Student: The target is a DUF2783 domain-containing protein: MTLNTQPNLARPDDFYEALIDMHRDLDDAQSQSANAQLILLLANHIGDHATLLEAIRYAREGVIDMPARNGEARPLAA

The starting binder is a nanobody: QVQLVESGGGLVQAGGSLRLSCGASGTTSSFSLMGWYRQASGKQRELVASIFSSGRTDYADSVKGRFTISRDNAKNTVYLQMNSLKPEDTAVYYCKAVEFEIPFEYDYWGQGTQVTVSS

In silico complex, binder last:
Amino acid sequence: MTLNTQPNLARPDDFYEALIDMHRDLDDAQSQSANAQLILLLANHIGDHATLLEAIRYAREGVIDMPARNGEARPLAA
Amino acid sequence: QVQLVESGGGLVQAGGSLRLSCGASGTTSSFSLMGWYRQASGKQRELVASIFSSGRTDYADSVKGRFTISRDNAKNTVYLQMNSLKPEDTAVYYCKAVEFEIPFEYDYWGQGTQVTVSS
Repeated sequence: MTLNTQPNLARPDDFYEALIDMHRDLDDAQSQSANAQLILLLANHIGDHATLLEAIRYAREGVIDMPARNGEARPLAA
Repeated sequence: QVQLVESGGGLVQAGGSLRLSCGASGTTSSFSLMGWYRQASGKQRELVASIFSSGRTDYADSVKGRFTISRDNAKNTVYLQMNSLKPEDTAVYYCKAVEFEIPFEYDYWGQGTQVTVSS
């Protein structure tokens, strides 16, 4: 199994809205904890070690080497 | 690339109305979230209103009941109907659009349009 980097969400806009709602009324520490718990729940559901390590590598590289676009890119949940 | 262009600002008497528009070009995708922010002289930029592609809206307490945000997803355009304007609403109004593309959100901003409410 390899990491899928192509569009795969059935309802991307609805999912985005739910993620923003998860942070409503949370302080920064709570928001970081919520993100971590969500990551672990999703990672447990995926299960495949090689895929998870690839995802970790992409996440690290993404914040070090932000993609060039004319918009301000940021990790989700800001 | 993506460009946001605001229009509809101007000078208006207190109690009056204005309608702001913001059109997006340079993309065929819809935005997951669009909104309006404002910045009064000497103050921090603040959220005025936002609208998800679902049509769900959020408003700053100071504008609830007076301002209405709406969007036309087919045109990638967001509107702000501002009624019962007060001098305190005087600010530069900025359009924002958010593109959700895992693993990032991309924020785009317009150049701003001045709204001045005289007493």

Where do they meet?

Tutor: The nanobody's CDR2 faces a target helix bearing D13, Y16, E17, I20 and D21, while CDR3 reaches Y16 and follows the target loop from M66 to L76. Numbering is sequential along each chain, not an antibody scheme. All structures and outcomes here are computed predictions, not assay results.

Student: What does F52->L/D58->P/F100->D do to binding?

Tutor: It impairs predicted binding. Originally, binder F52 lies against target Y16, E17 and I20, D58 pairs with target R24, and F100 touches target L9, P12, Y16 and L76. No reliable pose emerges, but a charge among those largely nonpolar neighbours of position 100 is plausibly costly.

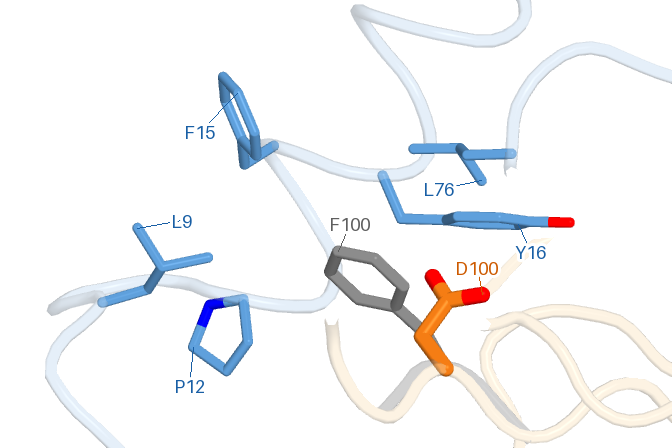
F100->D overlaid on the earlier pose near target L9, P12, Y16 and L76, with the old side chain gray, the new one orange and the target blue. Here and below, any dashes link polar atoms that lie close in one sampled model; the text counts only contacts that most of the models share.

Student: Good or bad for binding: R56->L/E105->R?

Tutor: Bad, by prediction. Binder R56 forms salt bridges with target E17 and D21, and E105 with target R74. Neither replacement can make those pairings, though the variant's placement is too uncertain to show what happens.

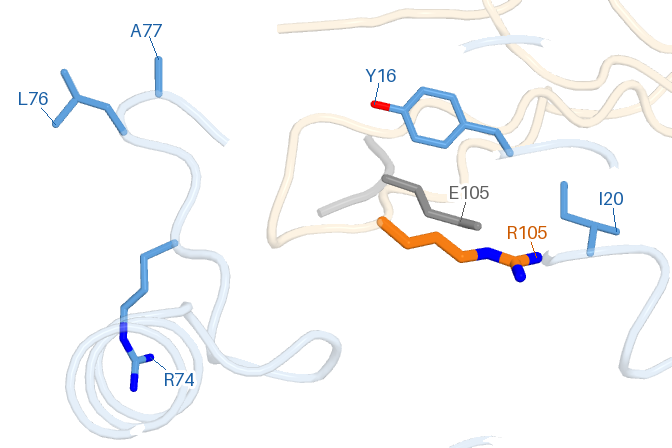
E105->R beside target Y16, R74 and L76.

Student: Would F52->I/F104->N bind better or worse than the baseline?

Tutor: Worse, the prediction says, with no dependable pose. Both edits remove aromatic rings. Binder F104 rests on target G62, M66 and P67, which a small, polar asparagine may cover poorly.

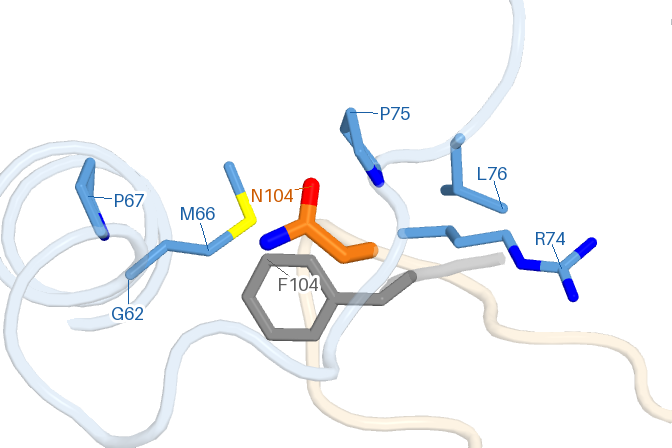
F104->N beside target G62, M66 and P67.

Student: Gain, loss or no change from F52->K/F100->W?

Tutor: A predicted loss. Lysine replaces a ring touching target I20, and tryptophan needs more room near target Y16. Either could matter, but the new contacts are unresolved.

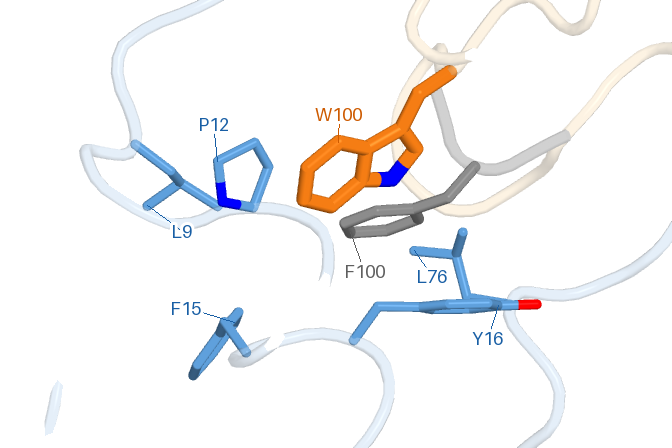
F100->W among target L9, P12, Y16 and L76.

Student: Up, down or flat for E105->K/Y106->W?

Tutor: Predicted binding goes sharply up, and this becomes the baseline. Binder Y106 touched target R69 and A73; the broader tryptophan also covers M66, G71 and E72. Binder K105 gives up the glutamate's bond to target Y16 and salt bridge to R74, but keeps the backbone pairing with R74 and hydrogen-bonds to the backbone of P75. Elsewhere, binder L33 and F100 reach target I20, while binder S32 and F52 leave target Y16. Wider packing may explain the gain, though neither edit is tested alone.

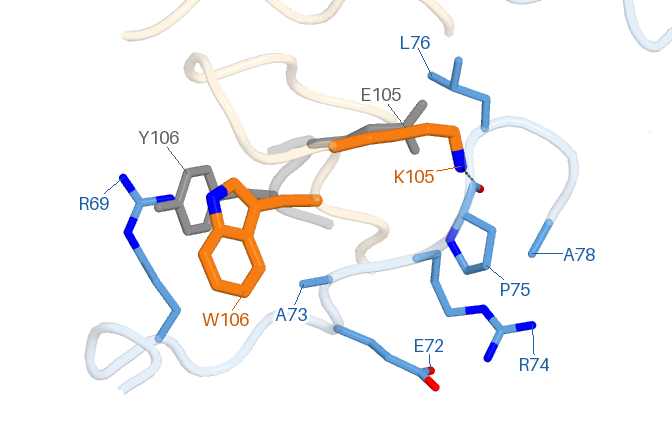
E105->K/Y106->W along target R69, E72, A73, R74, P75 and L76.

Student: What does L33->V/S54->Y/E101->S do?

Tutor: It greatly impairs predicted binding, leaving no trustworthy pose. Valine shortens the side chain touching target I20, tyrosine adds bulk where serine bonds to target E17, and serine at 101 cannot form the salt bridge to target R69.

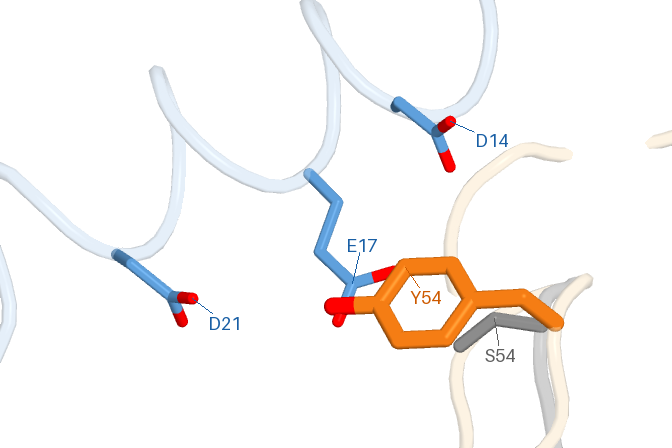
S54->Y overlaid on the earlier pose near target D14, E17 and D21.

Student: Is L33->V/Y108->N good or bad?

Tutor: Very bad, as modelled. Binder Y108 hydrogen-bonds to target R69 and lies over N70 and G71. Shorter side chains might fall short both there and at target I20, although the new arrangement is uncertain.

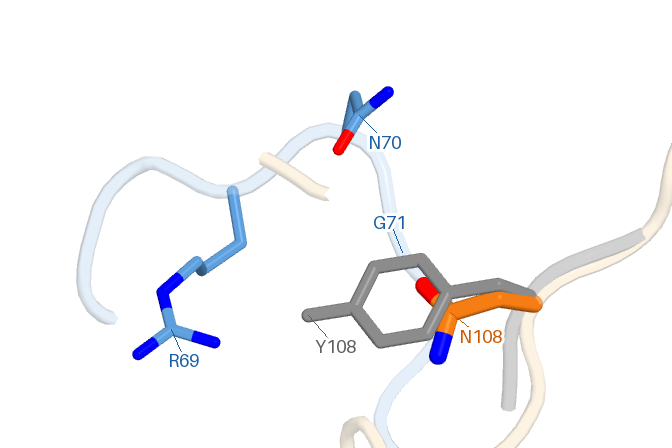
Y108->N overlaid on the earlier pose near target R69, N70 and G71.

Student: Better or worse with L33->G/S54->R?

Tutor: Far worse in the prediction, which finds no convincing pose. Arginine might seem suited to target E17, but it is much larger than the serine bonded there, and glycine leaves no side chain for target I20.

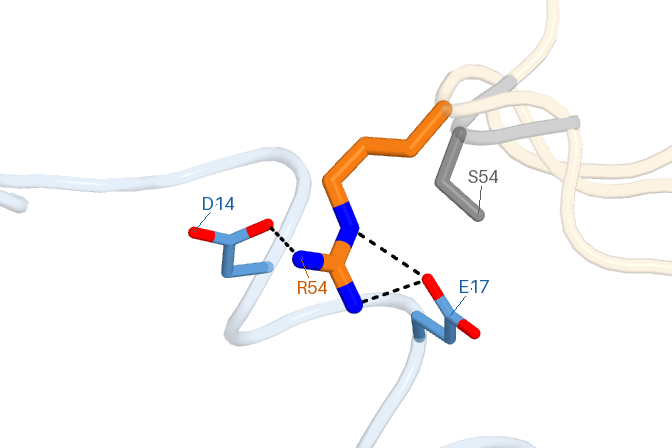
S54->R beside target D14 and E17.

Student: Gain or loss from F52->A/S53->H?

Tutor: A predicted gain, and both edits enter the baseline. Binder S53 only grazed target D13, whereas histidine settles against it. Alanine at 52 keeps contact with target E17 but loses I20, and binder R56 loses its bridge to target E17. The histidine contact may outweigh those losses.

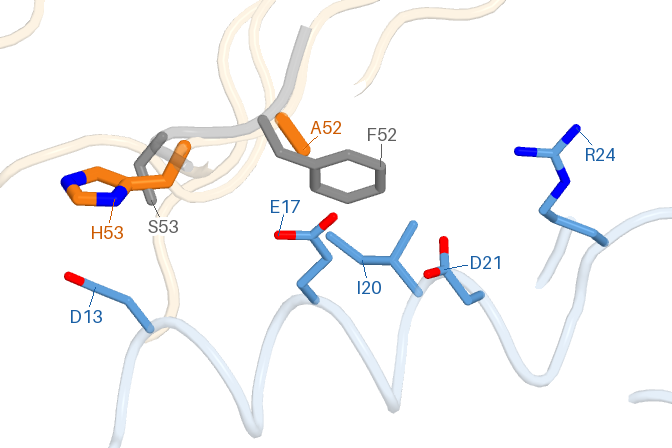
F52->A/S53->H facing target D13, E17 and I20.

Student: Up, down or flat with F100->Y/Y108->T?

Tutor: Steeply down, by prediction. Tyrosine at 100 keeps target Y16 and I20 but trades L76 for L19. Threonine at 108 has no lasting hold on target R69, N70 or G71. Binder Q1, K105 and W106 also lose contacts, suggesting a looser grip along the target loop.

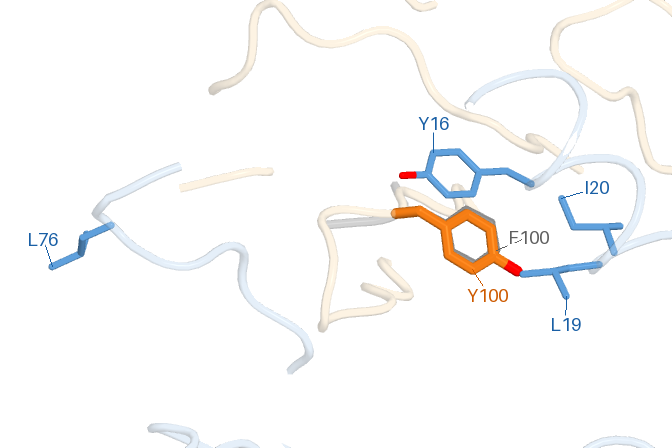
F100->Y among target Y16, L19, I20 and L76.

Student: What does F31->W/A52->F/D58->N do to binding?

Tutor: It enhances predicted binding and becomes the baseline. Restored binder F52 reaches target I20 again, binder R56 regains target E17, and binder S30 bonds to target D13. Against that, N58 loses the salt bridge to target R24, and binder E99 and Y108 lose their bonds to target R69. Neither ring at 31 touches the target steadily, so contacts don't explain any contribution from it.

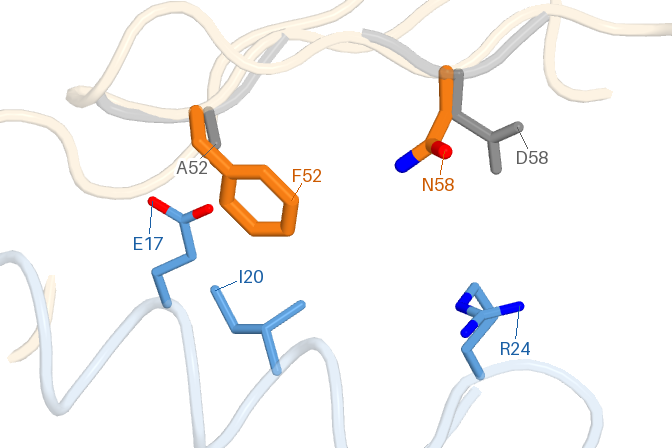
A52->F/D58->N near target E17, I20 and R24.

Student: Good or bad: F52->S/H53->S/K105->T?

Tutor: Very bad for predicted binding, with no settled pose. The serines remove rings lying on target D13, E17 and I20. Threonine might also disturb the contacts binder K105 makes with target R74 and L76.

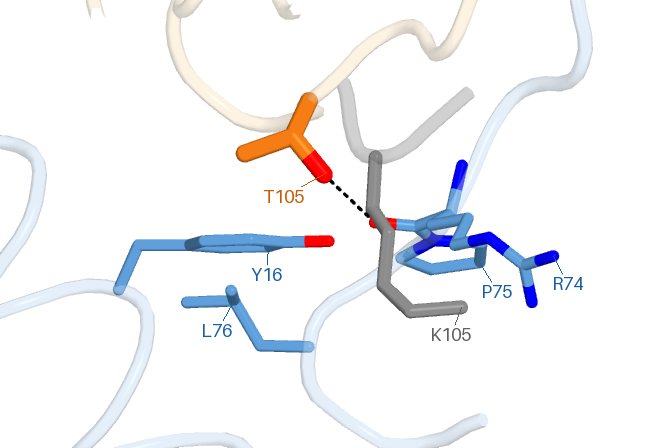
K105->T beside target R74, P75 and L76.

Student: Would F52->Y/I102->T bind better or worse?

Tutor: Worse, as computed. Tyrosine keeps target E17 and I20 and adds a hydrogen bond to D21, while binder position 102 only brushes the target before and after. These contacts don't explain the decline.

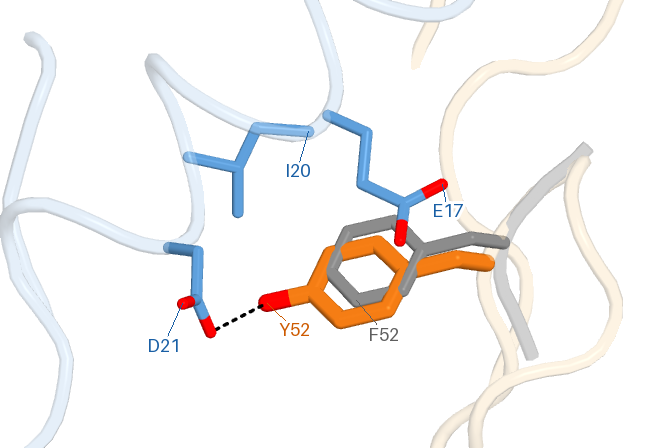
F52->Y facing target E17, I20 and D21.

Student: Gain, loss or no change from F52->N/Y108->L?

Tutor: A large predicted loss. Flat rings disappear from over target E17 and I20 and from over N70 and G71. Poorer packing is a reasonable guess, without a reliable structure to confirm it.

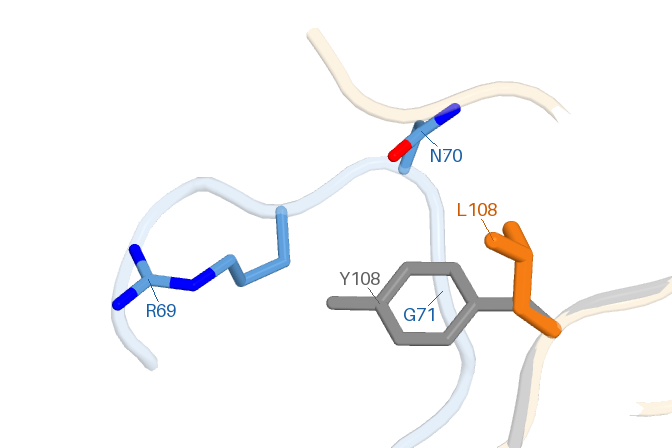
Y108->L overlaid on the earlier pose near target R69, N70 and G71.

Student: Up, down or flat for F52->S/K105->S?

Tutor: Far down in the prediction, and the pose is unclear. Serines offer little surface to replace binder F52 on target I20 or the long chain of K105 on target L76.

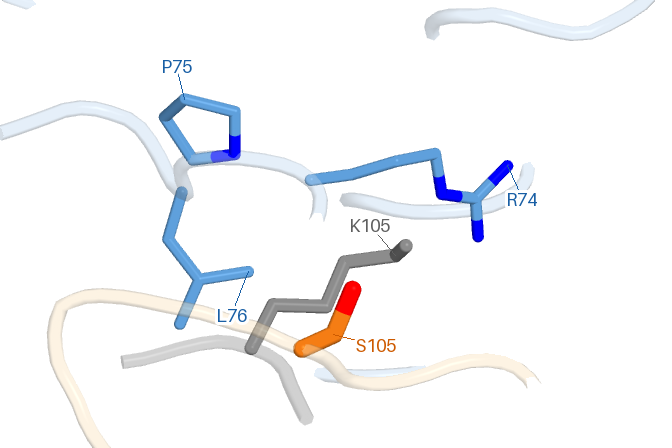
K105->S beside target R74, P75 and L76.

Student: What does F104->G/K105->G/W106->I do?

Tutor: It severely impairs predicted binding. This binder stretch covers target G62 and much of the loop from M66 to L76. The variant cannot be placed with confidence; the edits probably strip packing surface while making CDR3 floppier.

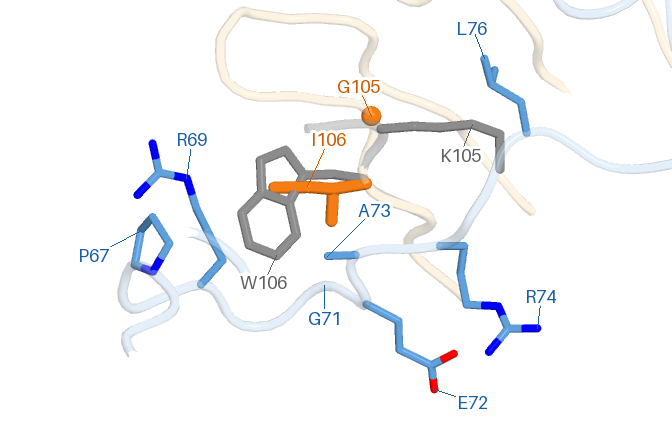
K105->G/W106->I overlaid on the earlier pose near target P67, R69, A73, R74 and L76.

Student: Is E101->D/F104->K good or bad?

Tutor: Very bad, by prediction. Yet aspartate keeps the salt bridge to target R69, and lysine still touches target G62 and P67, adding M66 and a bond to the G62 backbone. Contacts alone don't account for this; partly burying a charge where a ring sat may be the cost.

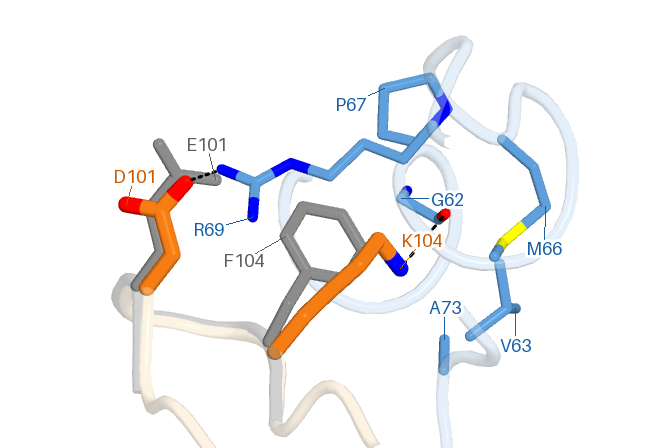
E101->D/F104->K near target G62, M66, P67 and R69.

Student: Better or worse with F52->Y/S54->D?

Tutor: Far worse, as modelled. Tyrosine again bonds to target D21, but aspartate replaces serine's hydrogen bond to target E17 with a nearby like charge, and binder H53 loses its bond to target D13. Repulsion is a likely contributor, though tyrosine may share the blame.

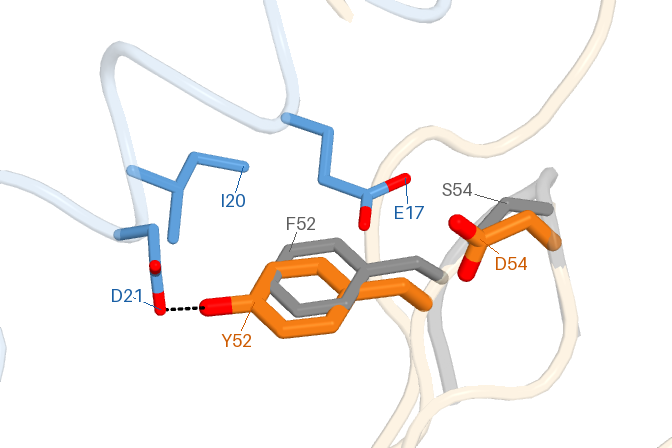
F52->Y/S54->D facing target E17, I20 and D21.

Student: Which design comes out best overall?

Tutor: The one carrying F31->W/S53->H/D58->N/E105->K/Y106->W. It is predicted to bind far better than the start, with moderate confidence in its interface. Its sequence is: QVQLVESGGGLVQAGGSLRLSCGASGTTSSWSLMGWYRQASGKQRELVASIFHSGRTNYADSVKGRFTISRDNAKNTVYLQMNSLKPEDTAVYYCKAVEFEIPFKWDYWGQGTQVTVSS

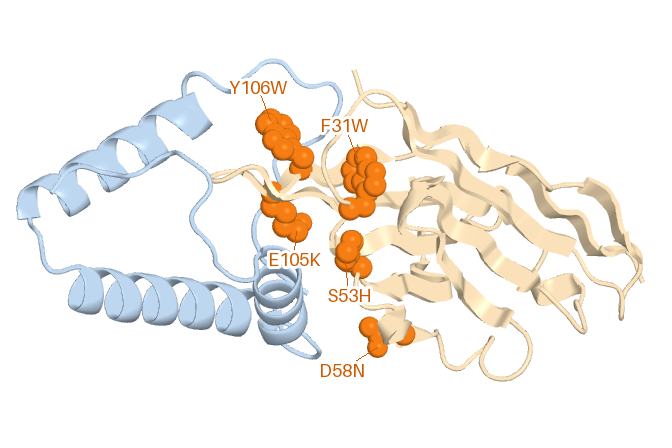
The final complex, with the target pale blue, the binder pale orange and side chains that differ from the start as orange spheres.

Student: So what does this target want from a binder?

Tutor: Along the target loop, the predictions favor broad aromatic cover from binder F104, W106 and Y108. Binder K105 and D107 pair backbones with target R74 and E72, and binder E101 supplies a negative charge for target R69. Binder F100 spans helix and loop, touching target Y16, I20 and L76.

On the helix, they favor nonpolar L33 and F52 against target I20, although alanine at 52 is tolerated alongside H53. The target's acids suit hydrogen-bond donors and positive charge: binder H53 for D13, S54 for E17, and R56 for E17 and D21.

They disfavor acids at binder 54 or 100, lysine at 104, and shrinking L33 or the CDR3 rings. Extra hydrogen bonds do not guarantee a predicted gain, and since every variant combines edits, each single-position preference remains an inference.